Substitutions in a minibinder directed at a Eubacteriales phosphatase

The target was a phosphatase from Eubacteriales.

Target sequence: MTKLFDTHTHTIVSGHAFSTLEEYVATCKRLGLEGFATTDHGPAMIGSADLIYFYNLATLPRLIDGVRILRGVEANIIGHDGSLDLSESALKRLDLCIASYHEITLPPAGKAEHTEAWLAVINNPLVDILGHTGRGPFLFDVDTVLKACRKNNKVLEINNHTLSSGFMQHNCLEIARACRRHGVLVAVNSDAHFSGDLGEVSAALKLLKEIDFPEELVINRDYSTFSRWLKERKPWISDL

Starting binder, the first baseline: MLSEEVRDEMIEQIVKDLAYYFGDREYTEEEVRRVLRKDAAEFFPGYMNEEFIDETVRRFQEYMAAR

Structure prediction before any mutation:
Amino acid sequence: MTKLFDTHTHTIVSGHAFSTLEEYVATCKRLGLEGFATTDHGPAMIGSADLIYFYNLATLPRLIDGVRILRGVEANIIGHDGSLDLSESALKRLDLCIASYHEITLPPAGKAEHTEAWLAVINNPLVDILGHTGRGPFLFDVDTVLKACRKNNKVLEINNHTLSSGFMQHNCLEIARACRRHGVLVAVNSDAHFSGDLGEVSAALKLLKEIDFPEELVINRDYSTFSRWLKERKPWISDL
Amino acid sequence: MLSEEVRDEMIEQIVKDLAYYFGDREYTEEEVRRVLRKDAAEFFPGYMNEEFIDETVRRFQEYMAAR
């Protein structure tokens, strides 16, 4: 997947990542990649930026040195009712919203509660991607959530950092098999915390190869495919 | 504070993930603990304490012995 548009990256803005936006641009150029999305953690993550940063992303150029940049967030799920740490007005100003569970912003509950939260998140029209769903303490009813993703045109992330750094490959594999069964679109992302890891998705691609996952369901396989899908969902976004 | 039922479900899933991770390879208890502590520090710093890890290791060993 040589044209992958990585839609999950973190800068120093997240508070526990190591690179600036311009370092990601430089890496993108060096690798010959078309671009990426900048998706730092929402404000509920300790050490991440406050709300004003995400409002100010509207001023960030979409093209820097020939590199395409989407203005995004990894929003934290902060309630089992599907509440996020950014308002609708903030999210509407952004190109891209990943919604993710993190223990530090909301402790795990039961499978039923996580399932209801994901269903609420899926019904939020401003959420695009369900982030790193294979992290085991946040168990959910996989078939129920993925049917809702299919119905609501939501993307499930195949997260390389989860696969390469930990032991959660079995759960990730089973979720990916279910995506294939239900015809759910996926995004293959690095979750890079260092610009040197931009586009590093080898573990995620290996997992998808193991299950013969259809390339046409990988929505971020190139920028044109990803941006077309995003404009269909969010017609108010200009200059994509 | 997880309920016993929720804690049990989490450990069951982690045990399956560990079984997949190690596959047919030989491993030591020290390796299992190291993998769990690394992920606890990175992904689950609040609830994967030493008591949780001890129980997970015990159930993993039972699972692997039975398969």
């Amino acid at each position: 997947m040589t044209k992958l548009f990585d839609t999950h990256t973190h800068t120093i803005v997240s508070g526990h990542a190591f690179s600036t936006l311009e370092e990601y641009v430089a890496t993108c150029k060096r690798l010959g990649l078309e671009g990426f999305a900048t998706t730092d953690h929402g404000p509920a993550m300790i050490g991440s930026a406050d709300l004003i940063y995400f409002y100010n992303l509207a001023t960030l150029p979409r093209l820097i040195d020939g590199v395409r940049i989407l203005r995004g967030v990894e929003a934290n799920i902060i309630g089992h009712d599907g509440s996020l740490d950014l308002s609708e007005s903030a999210l509407k100003r952004l190109d891209l919203c990943i919604a993710s569970y993190h223990e530090i912003t909301l402790p795990p509950a039961g499978k039923a509660e996580h399932t209801e939260a994901w269903l609420a998140v899926i019904n939020n029209p401003l959420v695009d991607i369900l982030g790193h769903t294979g992290r085991g303490p946040f168990l959910f009813d996989v078939d129920t959530v993925l049917k809702a993703c299919r119905k609501n045109n939501k993307v499930l992330e195949i997260n390389n950092h989860t696969l390469s750094s930990g032991f959660m490959q079995h759960n990730c594999l089973e979720i990916a098999r279910a995506c294939r069964r239900h015809g759910v679109l996926v995004a293959v992302n690095s979750d890079a915390h260092f610009s040197g890891d931009l586009g590093e998705v080898s573990a995620a691609l290996k997992l998808l190869k193991e299950i013969d996952f259809p390339e046409e369901l990988v929505i971020n396989r190139d920028y044109s495919t990803f941006s077309r899908w995003l404009k269909e969902r969010k017609p108010w976004i200009s200059d994509l | 504070m997880l309920s016993e039922e929720v804690r049990d479900e989490m450990i069951e899933q982690i045990v399956k993930d560990l079984a997949y991770y190690f596959g047919d390879r030989e491993y030591t208890e020290e390796e299992v603990r190291r993998v769990l502590r690394k992920d606890a520090a990175e992904f689950f710093p609040g609830y994967m304490n030493e008591e949780f890890i001890d129980e997970t290791v015990r159930r993993f060993q039972e699972y692997m012995a039975a398969r």

All structures and changes in binding were predicted by a computational model, and none was measured.

1. Met10Tyr/Ile14Trp had no appreciable consequence for predicted complex formation. In the binder's first helix, Tyr10 gave up methionine's contact with target Pro108 but reached Leu139 and hydrogen-bonded to the backbone of Ala109 and Pro137. Trp14 touched target Met168 as well as Phe167. Contacts lost at binder Lys38, Phe43 and Phe44 may have offset these additions.

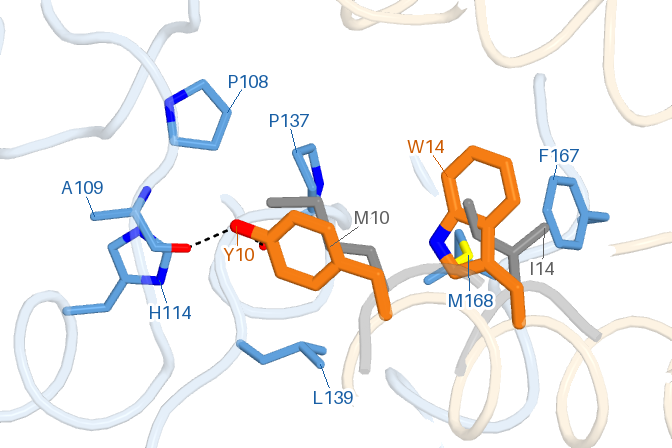
Met10Tyr/Ile14Trp near target Pro137 and Phe167, with old side chains gray, new ones orange and target residues blue. Here and below, any dashes link polar atoms that lie close in one sampled model; the text counts only contacts that most of the models share.

2. In the Leu18Phe/Tyr20Arg mutant, predicted recognition of the target was far poorer than in the baseline, and no reliable complex emerged. Binder Leu18 had rested against target Phe167, while Tyr20 had lain against Gln169, His170 and Leu173 and hydrogen-bonded to Glu210. Arginine may have replaced that ring poorly, or Phe18 may have been too bulky.

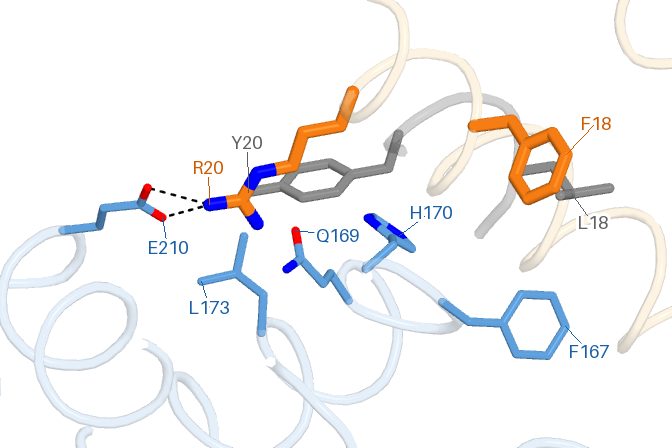
Leu18Phe/Tyr20Arg with target Phe167, His170 and Glu210.

3. Asp17Leu/Tyr20His/Pro45Asp greatly weakened predicted binding, leaving no dependable placement. Binder Asp17 had touched target Phe167 and Met168 and hydrogen-bonded to the Asn171 backbone, which a leucine side chain cannot do. Histidine also shortened the reach of position 20, whereas Pro45, in a binder loop, had only grazed target Glu103.

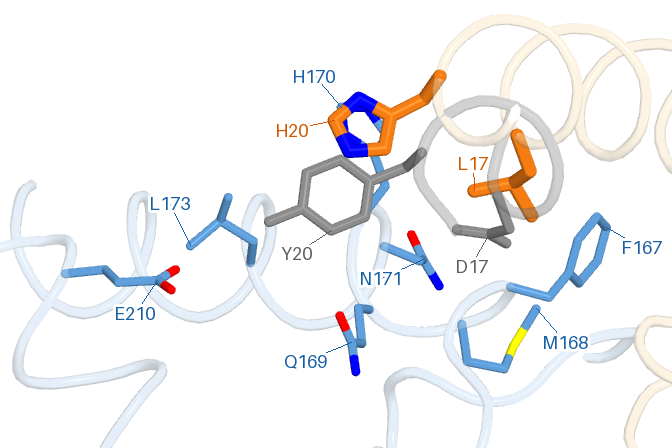
Asp17Leu/Tyr20His with target His170, Asn171 and Glu210.

4. For Glu9Ile/Met10Ser/Tyr21Trp, the predicted consequence was a loss of binding. Binder position 9 remained peripheral, and Trp21 extended from target Phe167 onto Gly166. Ser10, however, scarcely reached target Pro137, where methionine had covered both it and Pro108. This lost nonpolar contact was a plausible cause.

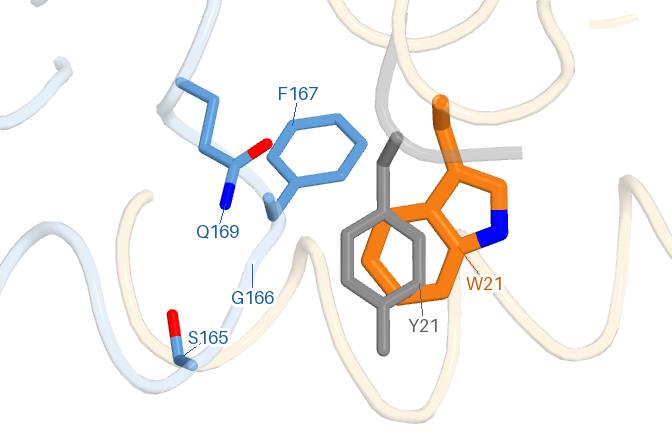
Tyr21Trp beside target Gly166 and Phe167.

5. In the Asp17Glu/Tyr21Trp/Phe44Tyr mutant, predicted recognition improved, and it became the baseline. The longer Glu17 hydrogen-bonded to the backbone of target Gln169, His170 and Asn171, probably because exposed amides near the start of a helix suit a carboxylate. Trp21 again covered target Gly166 and Phe167, while Tyr44, in the binder's loop, traded Arg135 and Met168 for Gly136 and kept Pro137. Binder Tyr20 lost its bond to target Glu210. No single substitution could be credited.

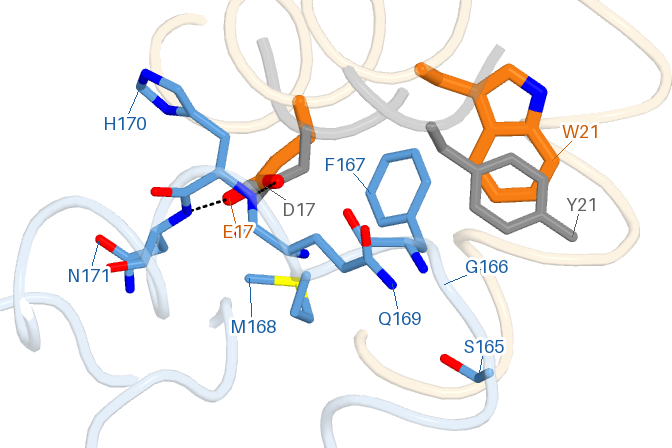
Asp17Glu/Tyr21Trp along the target segment from Ser165 to Asn171.

6. The effect of Glu9Arg/Ile14Glu/Pro45Asn was to weaken predicted binding sharply, and the binder docked differently. Its Glu9 had hydrogen-bonded to the target's Lys111 backbone, Ile14 had touched Phe167, and Pro45 had met Glu103. Now Arg9 lay near the like-charged target Arg71, Glu14 formed a salt bridge with Arg93, and Asn45 had no stable partner. A charge at nonpolar position 14 may have disfavored the original site.

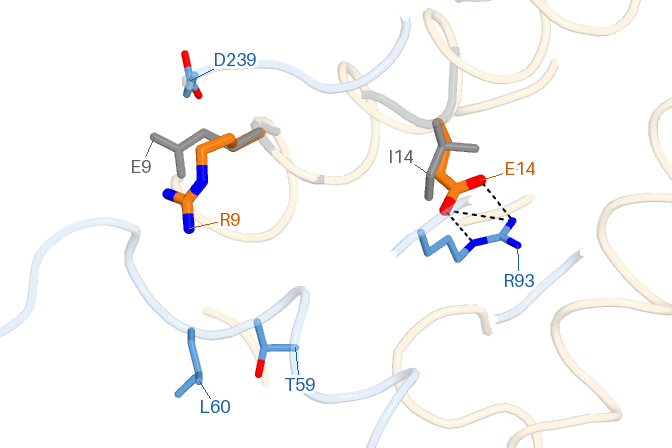
Glu9Arg/Ile14Glu near target Arg93, with the old binder superimposed on the new pose.

7. Gln13Leu/Ile14Met brought a large predicted loss in complex formation. Leu13 retained target Leu139 and Asn171 and added Gly136 and Met168, and Met14 also gained Met168. Although binder Glu9 lost its hydrogen bond and Ala40 and Phe43 shed some contact, the interface did not readily explain so large a decline.

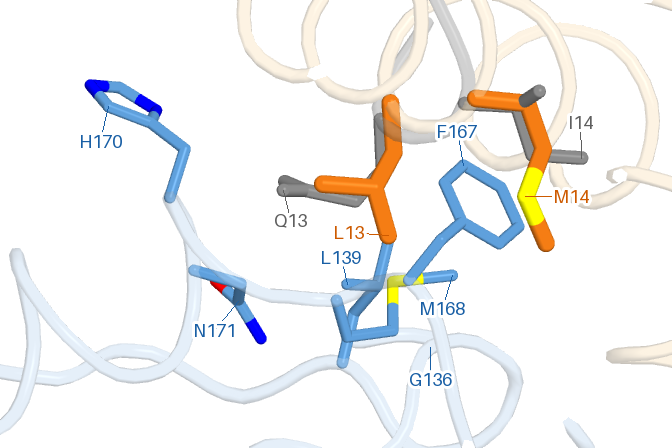
Gln13Leu/Ile14Met with target Leu139, Phe167 and Met168.

8. In the Glu17Ile/Phe43Lys mutant, predicted recognition fell far below the baseline, without a credible docking arrangement. Isoleucine could not supply the hydrogen bonds of binder Glu17. Lysine placed a charge where Phe43, in the second helix, had nestled among target Arg135, Thr162, Ser165, Phe167 and Met168. Either change could have been responsible.

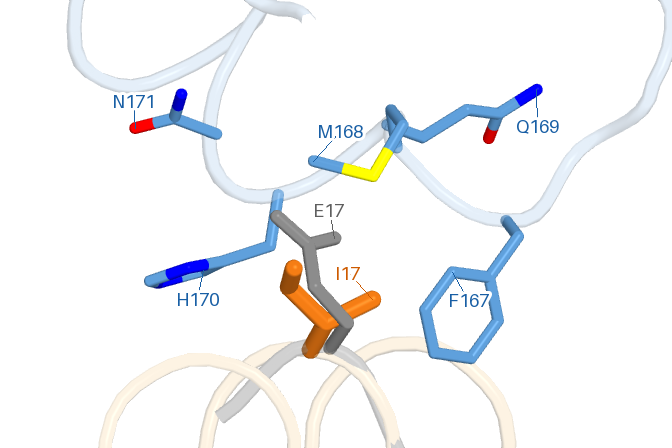
Glu17Ile near target Gln169, His170 and Asn171, with the mutant superimposed on the baseline pose.

9. Asp39Gln/Ala40Ile/Tyr47Arg left predicted binding essentially as it was. Gln39 kept aspartate's contact with target Phe167, hydrogen-bonded to its backbone and reached Met168, whereas Ile40 lost alanine's contact with Phe167. In the binder's loop, Arg47 replaced tyrosine's hydrogen bond to target Glu103 with a salt bridge but relinquished Pro108. These exchanges apparently balanced, and none was retained.

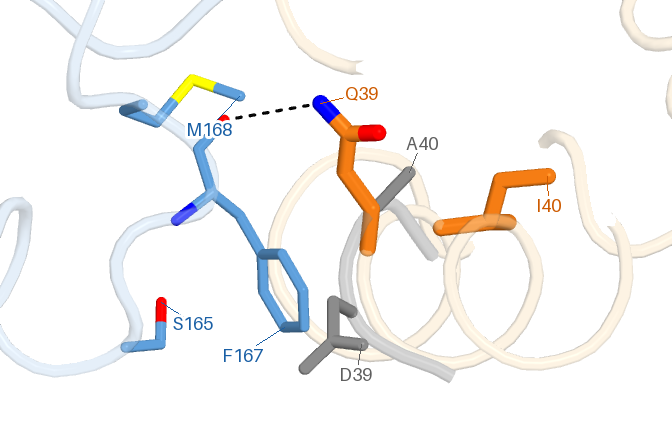
Asp39Gln/Ala40Ile with target Ser165, Phe167 and Met168.

10. The predicted consequence of Asp39Ile/Phe43Arg was a severe loss, and the complex could not be modelled reliably. Both binder positions had bordered target Phe167. Arginine removed the aromatic ring at 43 and would have brought a positive charge toward target Arg135, a likely penalty, though Ile39 may have contributed.

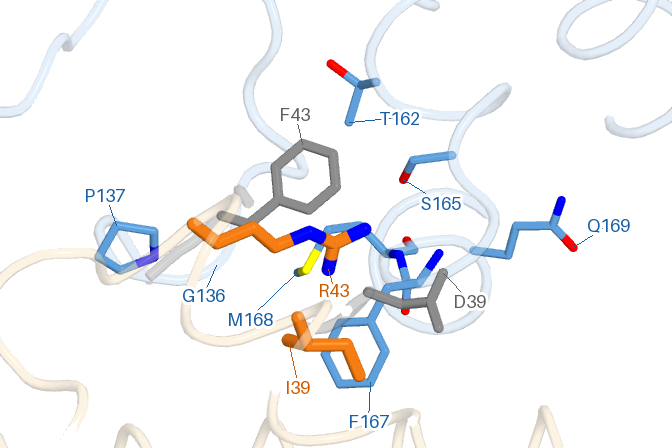
Asp39Ile/Phe43Arg near target Thr162, Phe167 and Met168, with the mutant superimposed on the baseline pose.

11. In the Val6Leu/Phe43Met mutant, predicted recognition was much poorer than in the baseline. Leu6, early in the first helix, shifted from target Ala109 and Gly110 to Pro108 and Ala109. Met43 kept target Arg135 and Met168 but lost Thr162, Ser165 and Phe167, suggesting that a flexible nonpolar chain filled this site less well than a ring.

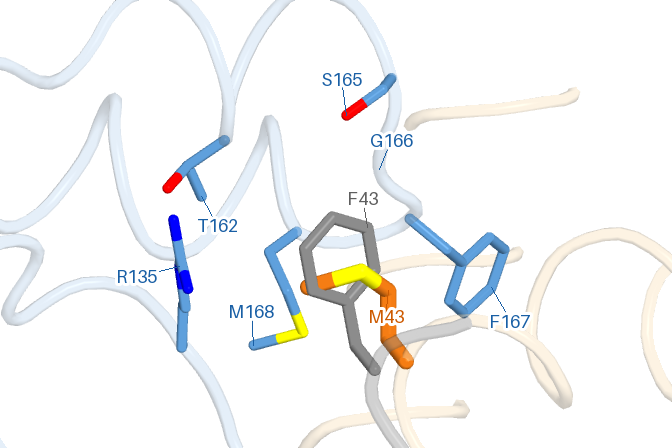
Phe43Met among target Arg135, Thr162, Phe167 and Met168.

12. Val6Ile/Phe43Ile weakened predicted binding. Ile6 preserved valine's contacts, while Ile43 held target Phe167 and Met168 but no longer reached Arg135, Thr162 or Ser165. With position 6 little disturbed, the missing phenyl ring was the likelier cause, consistent with the other replacements of binder Phe43.

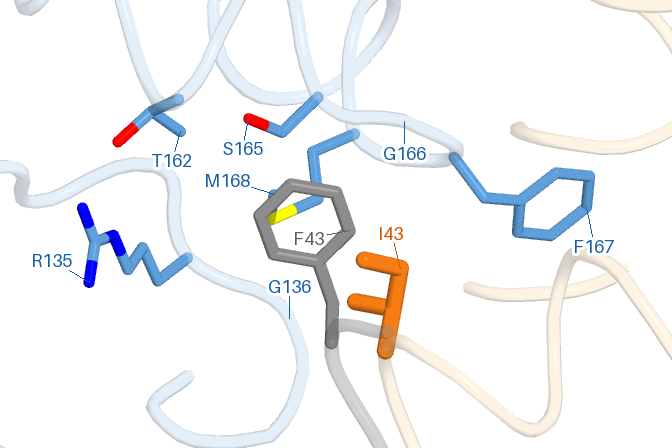
Phe43Ile among target Arg135, Ser165, Phe167 and Met168.

13. Glu17Arg/Ala40Arg produced a large predicted loss in complex formation, with no trustworthy binding position. Arg17 reversed the charge facing the target's backbone amides at Gln169 to Asn171, presumably forfeiting those bonds. Arg40 put a long, charged chain where the binder's small alanine had adjoined target Phe167.

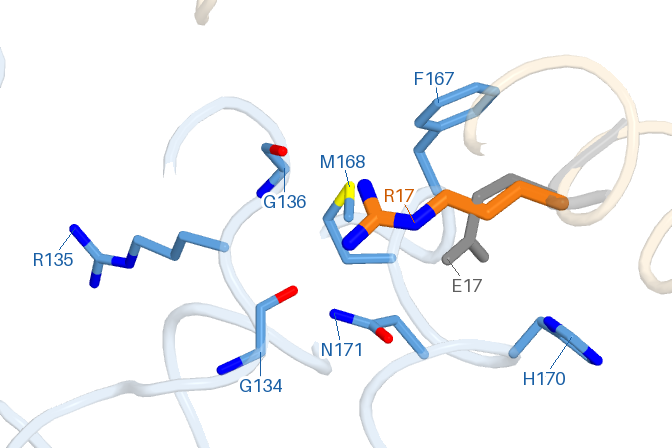
Glu17Arg near target His170 and Asn171, with the mutant superimposed on the baseline pose.

14. In the Lys16Leu/Glu17Asp mutant, predicted recognition exceeded that of the baseline, which it replaced. Leu16 only brushed target His170, against which lysine had rested. Asp17 exchanged glutamate's backbone bonds for a hydrogen bond to His170, and binder Glu42 regained one to target His161. The contacts offered no clear explanation, although removing a positive charge beside His170 may have helped.

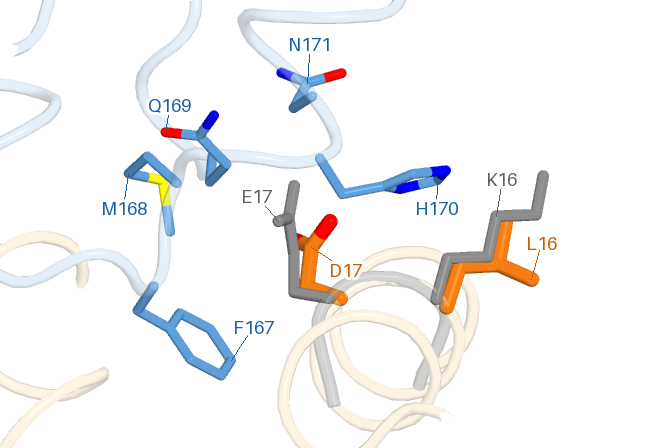
Lys16Leu/Glu17Asp with target Phe167, His170 and Asn171.

15. What Ile14Glu/Tyr20His did to predicted binding was weaken it greatly, and no convincing complex was obtained. Glu14 introduced a charge beside the nonpolar target Phe167, and His20 offered a smaller ring than tyrosine to Gln169, His170 and Leu173. Each had appeared in an earlier large loss, but neither was tested alone.

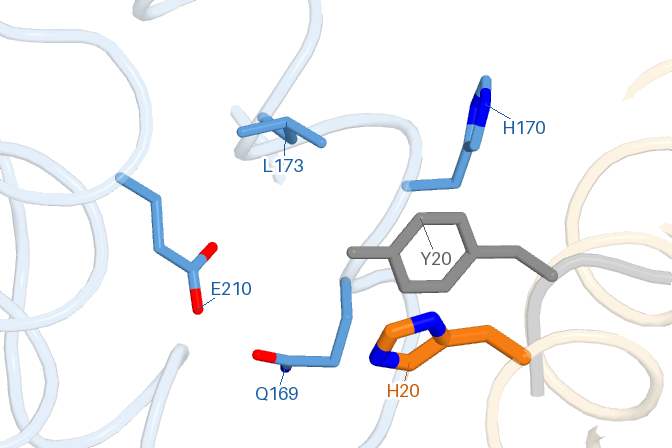
Tyr20His with target Gln169, His170 and Leu173.

16. For Gln13Ala/Asp17Glu, the predicted consequence was a gain in binding, and the mutant became the baseline. Ala13 maintained contact with target Leu139, and Glu17 restored the backbone bonds to Gln169, His170 and Asn171. Binder Leu16 settled against His170 and Asp39 and Phe43 against Phe167, while Ile14 lost Phe167 and Glu42 lost His161. Since this design differed from mutant 5 only by Gln13Ala/Lys16Leu, that pair accounted for the improvement between them.

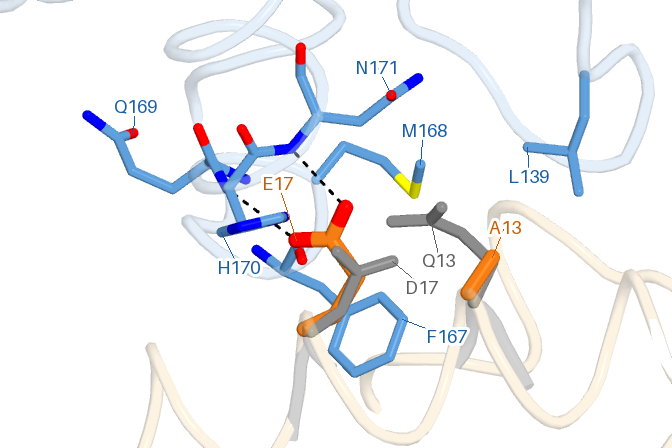
Gln13Ala/Asp17Glu with target Leu139, Gln169, His170 and Asn171.

Mutant 16 was the best design overall, carrying Gln13Ala/Lys16Leu/Asp17Glu/Tyr21Trp/Phe44Tyr. Its interface was modelled with confidence, and it was predicted to bind far better than the starting binder.

Final sequence: MLSEEVRDEMIEAIVLELAYWFGDREYTEEEVRRVLRKDAAEFYPGYMNEEFIDETVRRFQEYMAAR

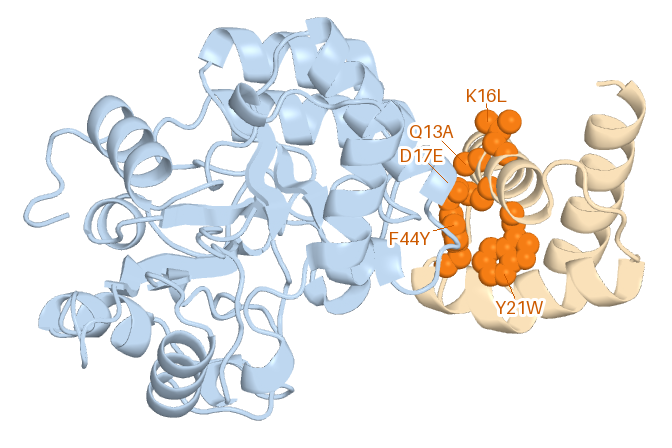
The whole final complex, with the target pale blue, the binder pale orange and side chains differing from the start as orange spheres.

The predictions favored a binder that enclosed target Phe167, using Leu18, Trp21, Val35, Asp39, Ala40 and Phe43, and presented an acidic residue at position 17 to the target's Gln169 to Asn171 segment. Aspartate and glutamate both served there. Aromatic rings were favored at binder position 43, between target Arg135, Thr162 and Met168, and at position 20, where tyrosine lay against His170 and Leu173. Alanine at 13 and leucine at 16 were favored together. Binder Met10, Tyr44 and Tyr47 covered target Pro137, and Tyr47 also bonded to Glu103.

The predictions disfavored nonpolar or basic residues at binder position 17, aliphatic or basic ones at 43, histidine or arginine at 20, and glutamate at 14. These preferences remained inferences, because every mutant combined substitutions.